A leucine on a helix, with alanines close by and acidic residues around them, marks the site studied here on a bacterial nitrogenase-associated protein. The binder is a nanobody of 118 residues. Every structure and every effect on binding described below comes from computation, not experiment.

The target sequence is: MAAVDFYEKPGCIGNAKQKRFLWNAGHVLTVHNLLTEPWTPETLRPFFGDLPVSDWFNPTAPPITRGEICPQRIEADAALLAMVGQLILIRRPLLQVGDRKMAGFDLAVIDRWVGLAADSDWKQDVQTCPRTASSSSS

The starting nanobody is: QVQLQESGGGLVQAGGSLRLSCAASGSTISTLDNGWYRQAPGKEREFVAAIFDEGDTVYADSVKGRFTISRDNAKNTVYLQMNSLKPEDTAVYYCAVVLLSPIIKLYWGQGTQVTVSS

Folding the sequences together gives this model.
């Protein structure tokens, strides 16, 4: 059982499924609205760790889906400033447990980190999630 | 193409104040994200403050309550008022703007030296 700070977009179906996996494993969630959090570049940066800058972005954000923003050619300072100015650009969810911070929700990684329930339902839900299966993995 | 010119740096005693200016040309700054960064010798550049198109501001924890960012749209200029200066504030200060369309691009000024003596 861990105390998890979960930063979400309210009403996002994917974030709701992710919270359910954590709740079913017995974790205690404090849910935050990512889109109203008083982010600064300094408070945001640690969630991304060693991820490439292109992986810091929410790929479904309208500026990205309309081709107005290309994440592959942005330096870190520009990305952070743009994200603080438009919070919809930030990859969701952001997670914190104690001093550890993470962006995104990979069930295998989360299970190793804090533990998930051992029943087969979450393994089936992961395999049917369209976000990963509907795009090429490259 | 955006050009940024910083001014207002200098030598000041601890506890003193300076006001930095960043005059922009080639774009209207009221439609851009505007920021101040600083770099001390041997250290990585760090965020100081930003002002966004709606007028919202954010500050690094190390400068909250001492520094104020503002914008004069008529002069196309961004300011950083620095009060209660400490020796730890010694750095080259850079103005930056982010242009979001058609691609995100970050523009930097040349920098202005701020030195705080005890």

Residues are numbered sequentially along each chain, not by an antibody scheme. All replacements are in the nanobody, and each mutant is built from and compared with the reference, meaning the best design so far.

## Y59P and L106F

Which is predicted to bind more tightly, the Y59P L106F mutant or the reference? The reference, by a wide margin, so it stays.

In the reference, Y59 of CDR2 grazes target T40, and L106 of CDR3 rests against target E75, D77 and A78. The mutant cannot be placed on the target with confidence. Proline may distort the strand, or the rigid phenyl ring may crowd the target helix, but the paired replacements leave the cause open.

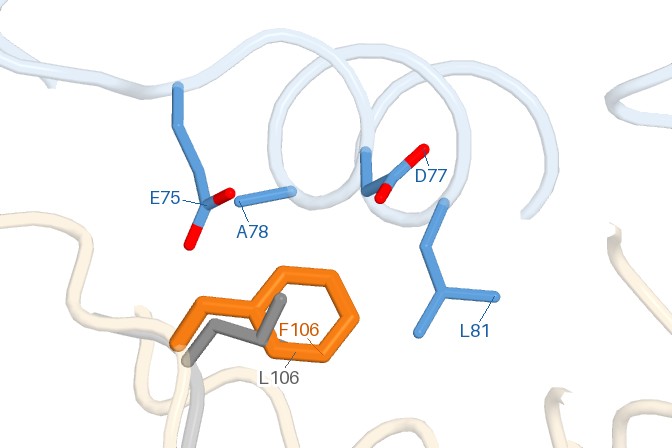
L106F is shown with target E75, D77, A78 and L81, with the old side chain gray, the new one orange and the target's residues blue. Throughout, dashed lines are the polar contacts of just the one model drawn; a bond that most other predictions lack is treated as absent in the text.

## F52I

Suppose the F52I mutant is claimed to be a better binder than the reference: do the predictions agree? No, it is predicted to bind far worse, and F52 is kept.

This CDR2 ring covers target L81, V84 and G85. With isoleucine, no reliable binding arrangement emerges. Glycine has no side chain, so G85 probably offers a flat spot that suits an aromatic face better than a shorter, branched group.

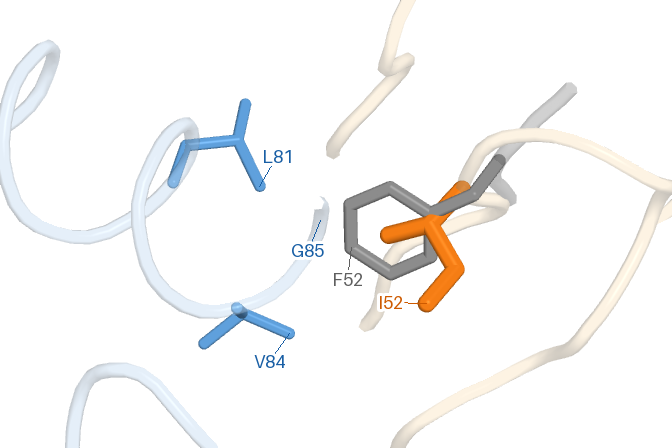
F52I is shown with target L81, V84 and G85.

## E54N

Is E54N likely to harm binding? No, it is predicted to help, and the mutant becomes the reference.

Neither glutamate nor asparagine at this CDR2 position keeps a lasting contact with the target, so contacts do not explain the gain. One possibility is that shedding a negative charge eases the approach to an acidic site.

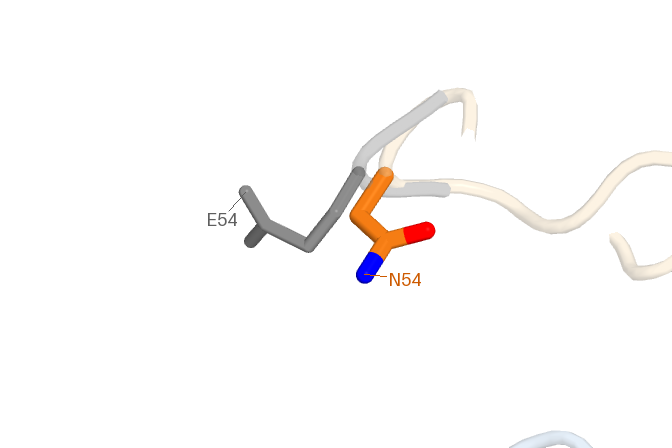
E54N is shown, with no target residue near enough to draw.

## D33H

Would one expect the D33H mutant to bind less well than the reference? No, better binding is expected, and H33 is carried forward.

D33 of CDR1 lies against target L81, while histidine reaches both L81 and G85. A carboxylate is costly to bury beside a leucine, so a largely neutral ring that covers more of the helix plausibly fits better.

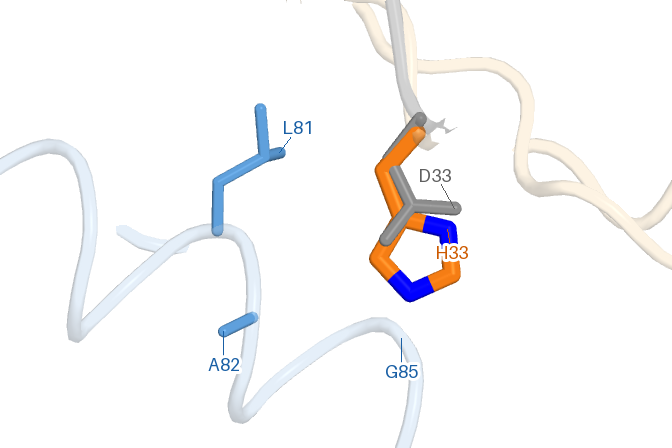
D33H is shown with target L81, A82 and G85.

## D56R

Between the D56R mutant and the reference, which has the stronger predicted binding? The mutant, which takes over as the reference.

D56 of CDR2 has no persistent partner on the target. Arginine forms a hydrogen bond to the backbone of target V84, while the nanobody's H33 slips off L81. The replacement also removes another negative charge, so the gain could come from losing aspartate rather than from the new bond.

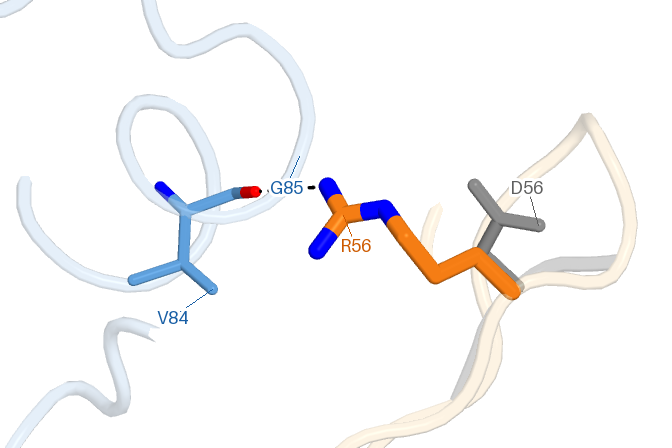
D56R is shown with target V84 and G85.

## L100K and I104L

Does the claim that L100K with I104L improves binding hold up? No, predicted binding is about equal, and the reference stands.

Both positions lie in CDR3. L100 touches target A82, a contact that lysine gives up. I104 meets target F57, I69, I74, A78 and A82, whereas leucine keeps only I69 and I74. The nanobody's H33 meanwhile shifts from G85 to L81. The lost contacts appear dispensable, though opposing effects could be cancelling.

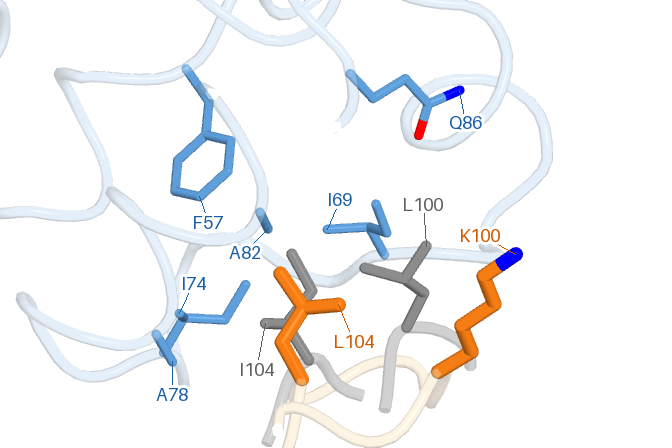
I104L and L100K are shown with target F57, I69, I74, A78, A82 and Q86.

## P102G

Is P102G likely to be detrimental? No, it is predicted to be neutral, and proline stays.

P102 of CDR3 only brushes target E68, I69 and C70. Glycine makes backbone-to-backbone hydrogen bonds with E68 and C70, and the nanobody's H33 regains L81. Unlike proline, glycine has a backbone NH to donate, but the new bonds may merely replace ones that both partners make with water.

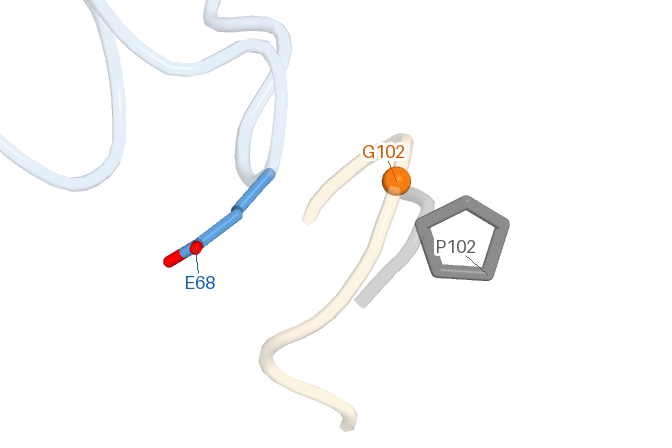
P102G is shown with target E68.

## A50G and P102T

Should weaker binding be anticipated from A50G with P102T? No, comparable binding is anticipated, and neither replacement is kept.

A50 of CDR2 loses its faint touch on target L81 on becoming glycine, while T102 bonds through its backbone to target E68 and C70. Framework F47 gains contact with target T40 and E42, including a hydrogen bond to E42. However, the nanobody's F52, V58 and L100 lose target L81, V84 and A82 respectively. The gains and losses seem to balance.

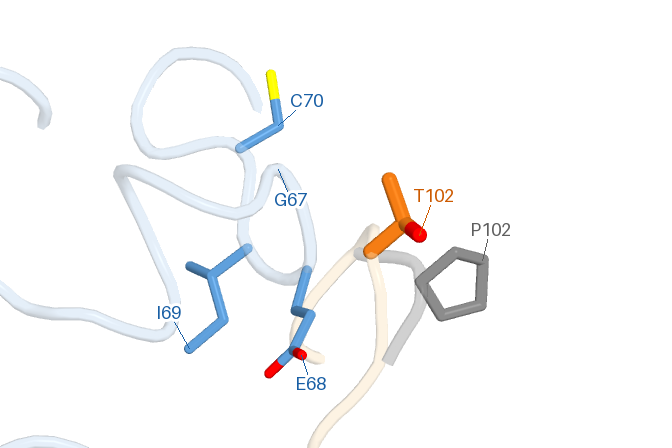
P102T is shown with target G67, E68, I69 and C70.

## V98L and L106M

Which should bind more tightly by computation, the V98L L106M mutant or the reference? The mutant should, and both replacements enter the reference.

In CDR3, V98 reaches only target L81, whereas leucine spans A78, L81 and A82. At 106, methionine keeps target D77 and A78 and trades E75 for L81. Longer nonpolar side chains probably enclose this helix more fully, although neither replacement can be credited alone.

Other contacts adjust too. The nanobody's H33 returns to L81, I103 meets target E68, and I104 forms a backbone hydrogen bond with E68. L100 leaves target A82, and I104 leaves F57 and I74.

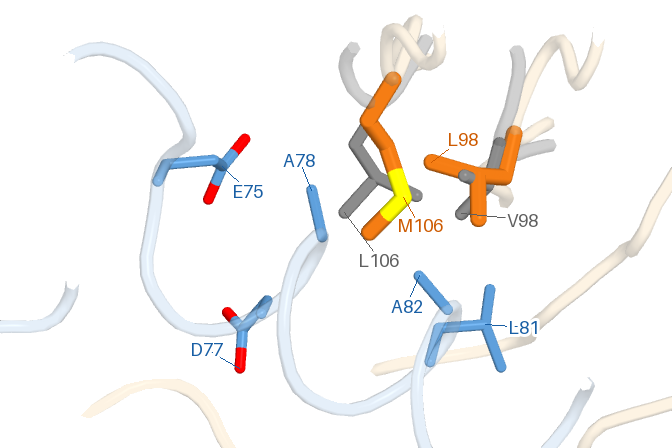
L106M and V98L are shown with target E75, D77, A78, L81 and A82.

## R56S

Would you agree that the R56S mutant outperforms the reference? The prediction does not: the two are about equal, and R56 remains.

Serine loses the hydrogen bond to the backbone of target V84 and finds no other regular partner. That bond therefore seems to contribute little, which suggests that the earlier gain at this position owes more to removing aspartate.

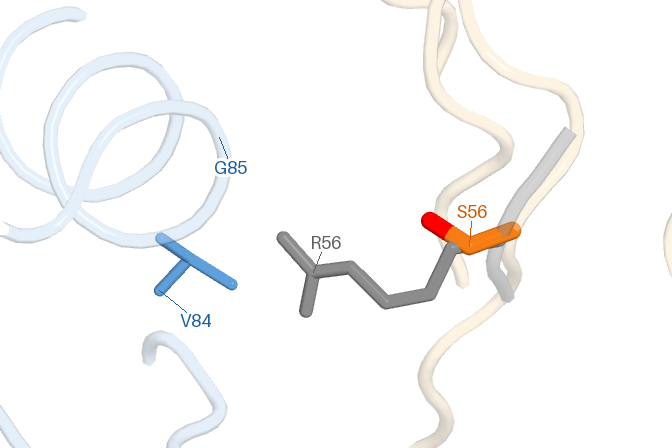
R56S is shown with target V84 and G85.

## P102R

Is P102R likely to hurt binding? No, its predicted effect is neutral, and the reference is unchanged.

Proline now skims only target E68. Arginine makes the same backbone bonds to E68 and C70 as glycine and threonine, with no salt bridge of its own. The nanobody's I104 regains target I74, but I103 and I104 let go of E68, and framework R45 loses its salt bridge to target E75. The loop appears to exchange one hold for another.

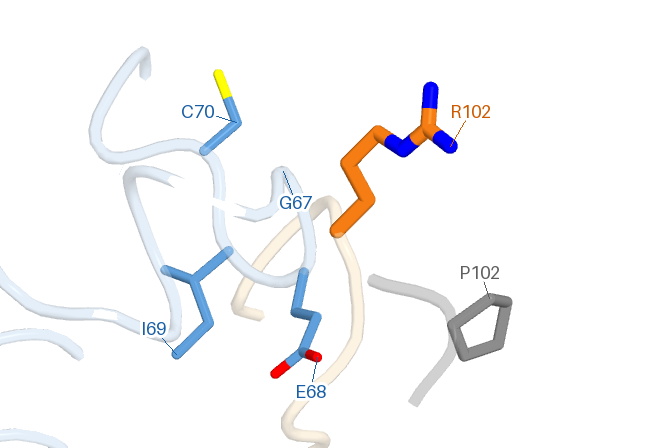
P102R is shown with target G67, E68, I69 and C70, with the old binder laid onto the new pose.

## P102I

Would one anticipate poorer binding from the P102I mutant? No, it is expected to match the reference, which is retained.

Isoleucine also bonds through its backbone to target E68 and C70. The nanobody's I104 picks up target F57, I74 and A78, while I103 and I104 again release E68. Tiny, polar, charged and nonpolar residues all give similar results at 102, so its side chain probably matters little.

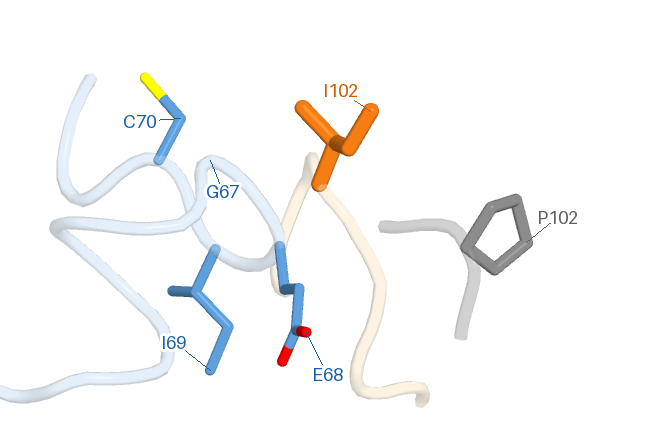
P102I is shown with target G67, E68, I69 and C70, with the old binder laid onto the new pose.

## I104T

Does the I104T mutant or the reference have the tighter predicted binding? Neither; they look equivalent, and I104 stays.

Threonine preserves both the backbone bond with target E68 and the contact with I69, and adds a hydrogen bond to the E68 backbone. The nanobody's I103 loses E68. A smaller, polar side chain copes here, suggesting that a large hydrophobic anchor is unnecessary.

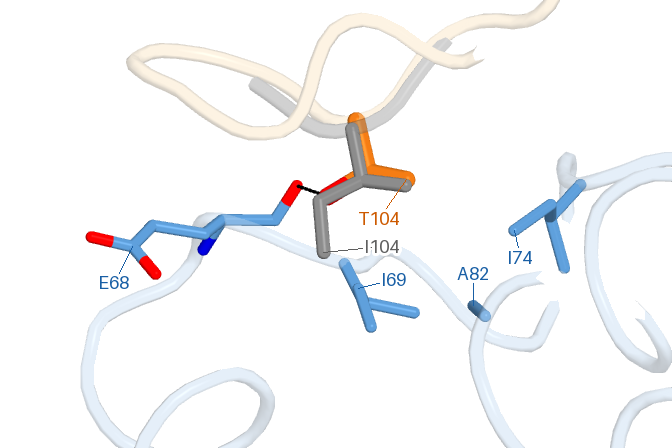
I104T is shown with target E68, I69, I74 and A82.

## R56Y and Y59W

Is it fair to claim that R56Y with Y59W makes a better binder? No, predicted binding is much the same, and neither is adopted.

Y56, like serine, lacks the bond to target V84. At 59, tyrosine grazes target T40, and tryptophan only grazes T40 and E42. Both CDR2 positions seem too peripheral for an aromatic ring to bury useful surface.

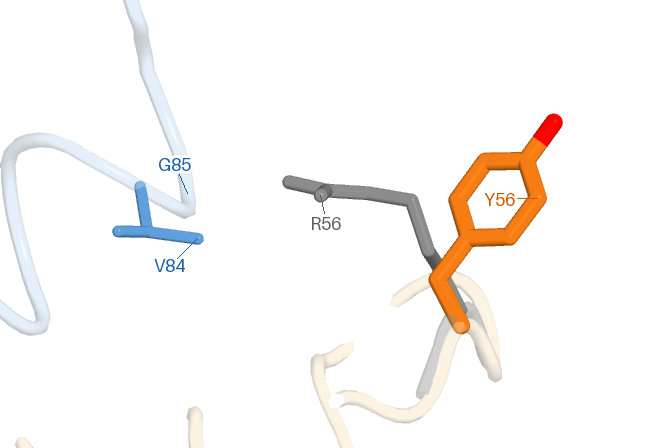
R56Y is shown with target V84 and G85.

## I103Y

Is I103Y likely to impair binding? No, it is computed to be neutral, so I103 is retained.

I103 of CDR3 leans on target E68. Tyrosine hardly reaches that residue, and the neighbouring I104 loses its backbone bond to it. These E68 contacts apparently carry little weight.

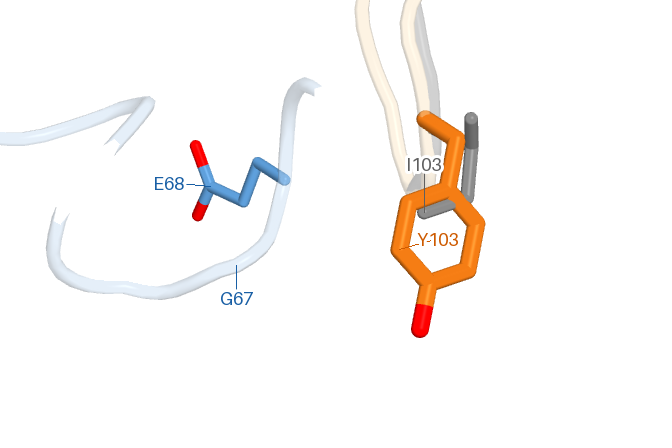
I103Y is shown with target G67 and E68.

## I103L

Should the I103L mutant be expected to bind more weakly than the reference? No, similar binding is expected, and the reference holds.

Leucine sits against target C70 instead of E68. Swapping one modest contact on the target's loop for another fits the view that position 103 is permissive.

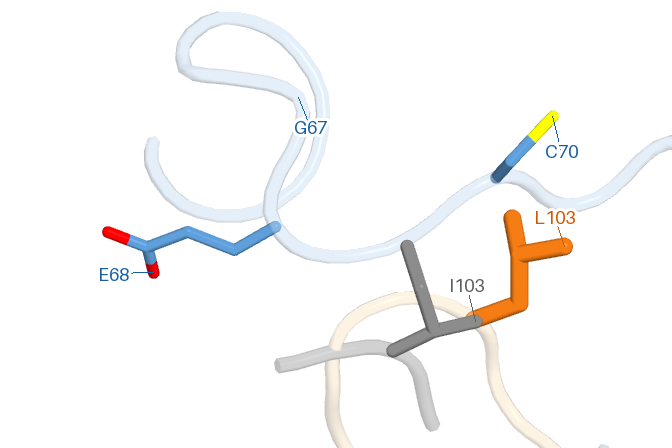
I103L is shown with target G67, E68 and C70.

## What the target wants

The best design carries D33H, E54N, D56R, V98L and L106M. It is predicted to bind far better than the starting nanobody, and its modelled interface is confident.

Its sequence is: QVQLQESGGGLVQAGGSLRLSCAASGSTISTLHNGWYRQAPGKEREFVAAIFDNGRTVYADSVKGRFTISRDNAKNTVYLQMNSLKPEDTAVYYCAVLLLSPIIKMYWGQGTQVTVSS

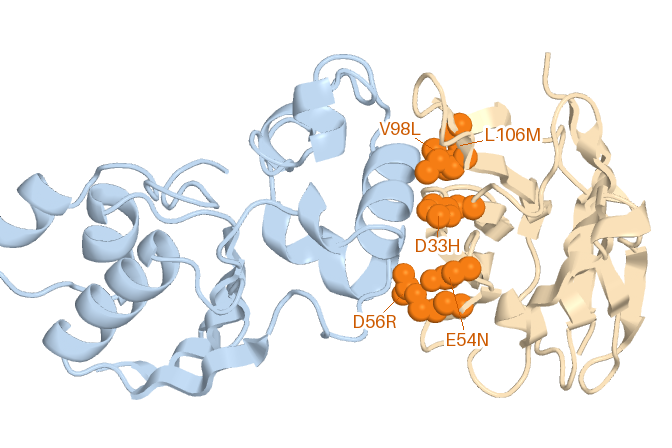
The whole final complex is shown with the target pale blue, the binder pale orange and the side chains that differ from the start as orange spheres.

The predictions favor close, mostly nonpolar coverage of the target helix around A78, L81, A82, V84 and G85. On the nanobody, that means the aromatic F52, histidine rather than aspartate at 33, and the pairing of L98 with M106, with V58 lying against target V84.

The framework supplies the surrounding contacts, though none of these residues is varied here. R45 forms salt bridges with target E75 and D77, Y37 meets D77, W108 lies against both and hydrogen-bonds to E75, and F47 rests on target P41.

The predictions also favor dropping the acidic side chains at nanobody positions 54 and 56, although 56 need not be arginine. Positions 102 to 104 accept varied side chains, and extra hydrogen bonds to the target loop around E68 bring no computed gain. The changes to avoid are isoleucine in place of F52 and the combination of Y59P with L106F.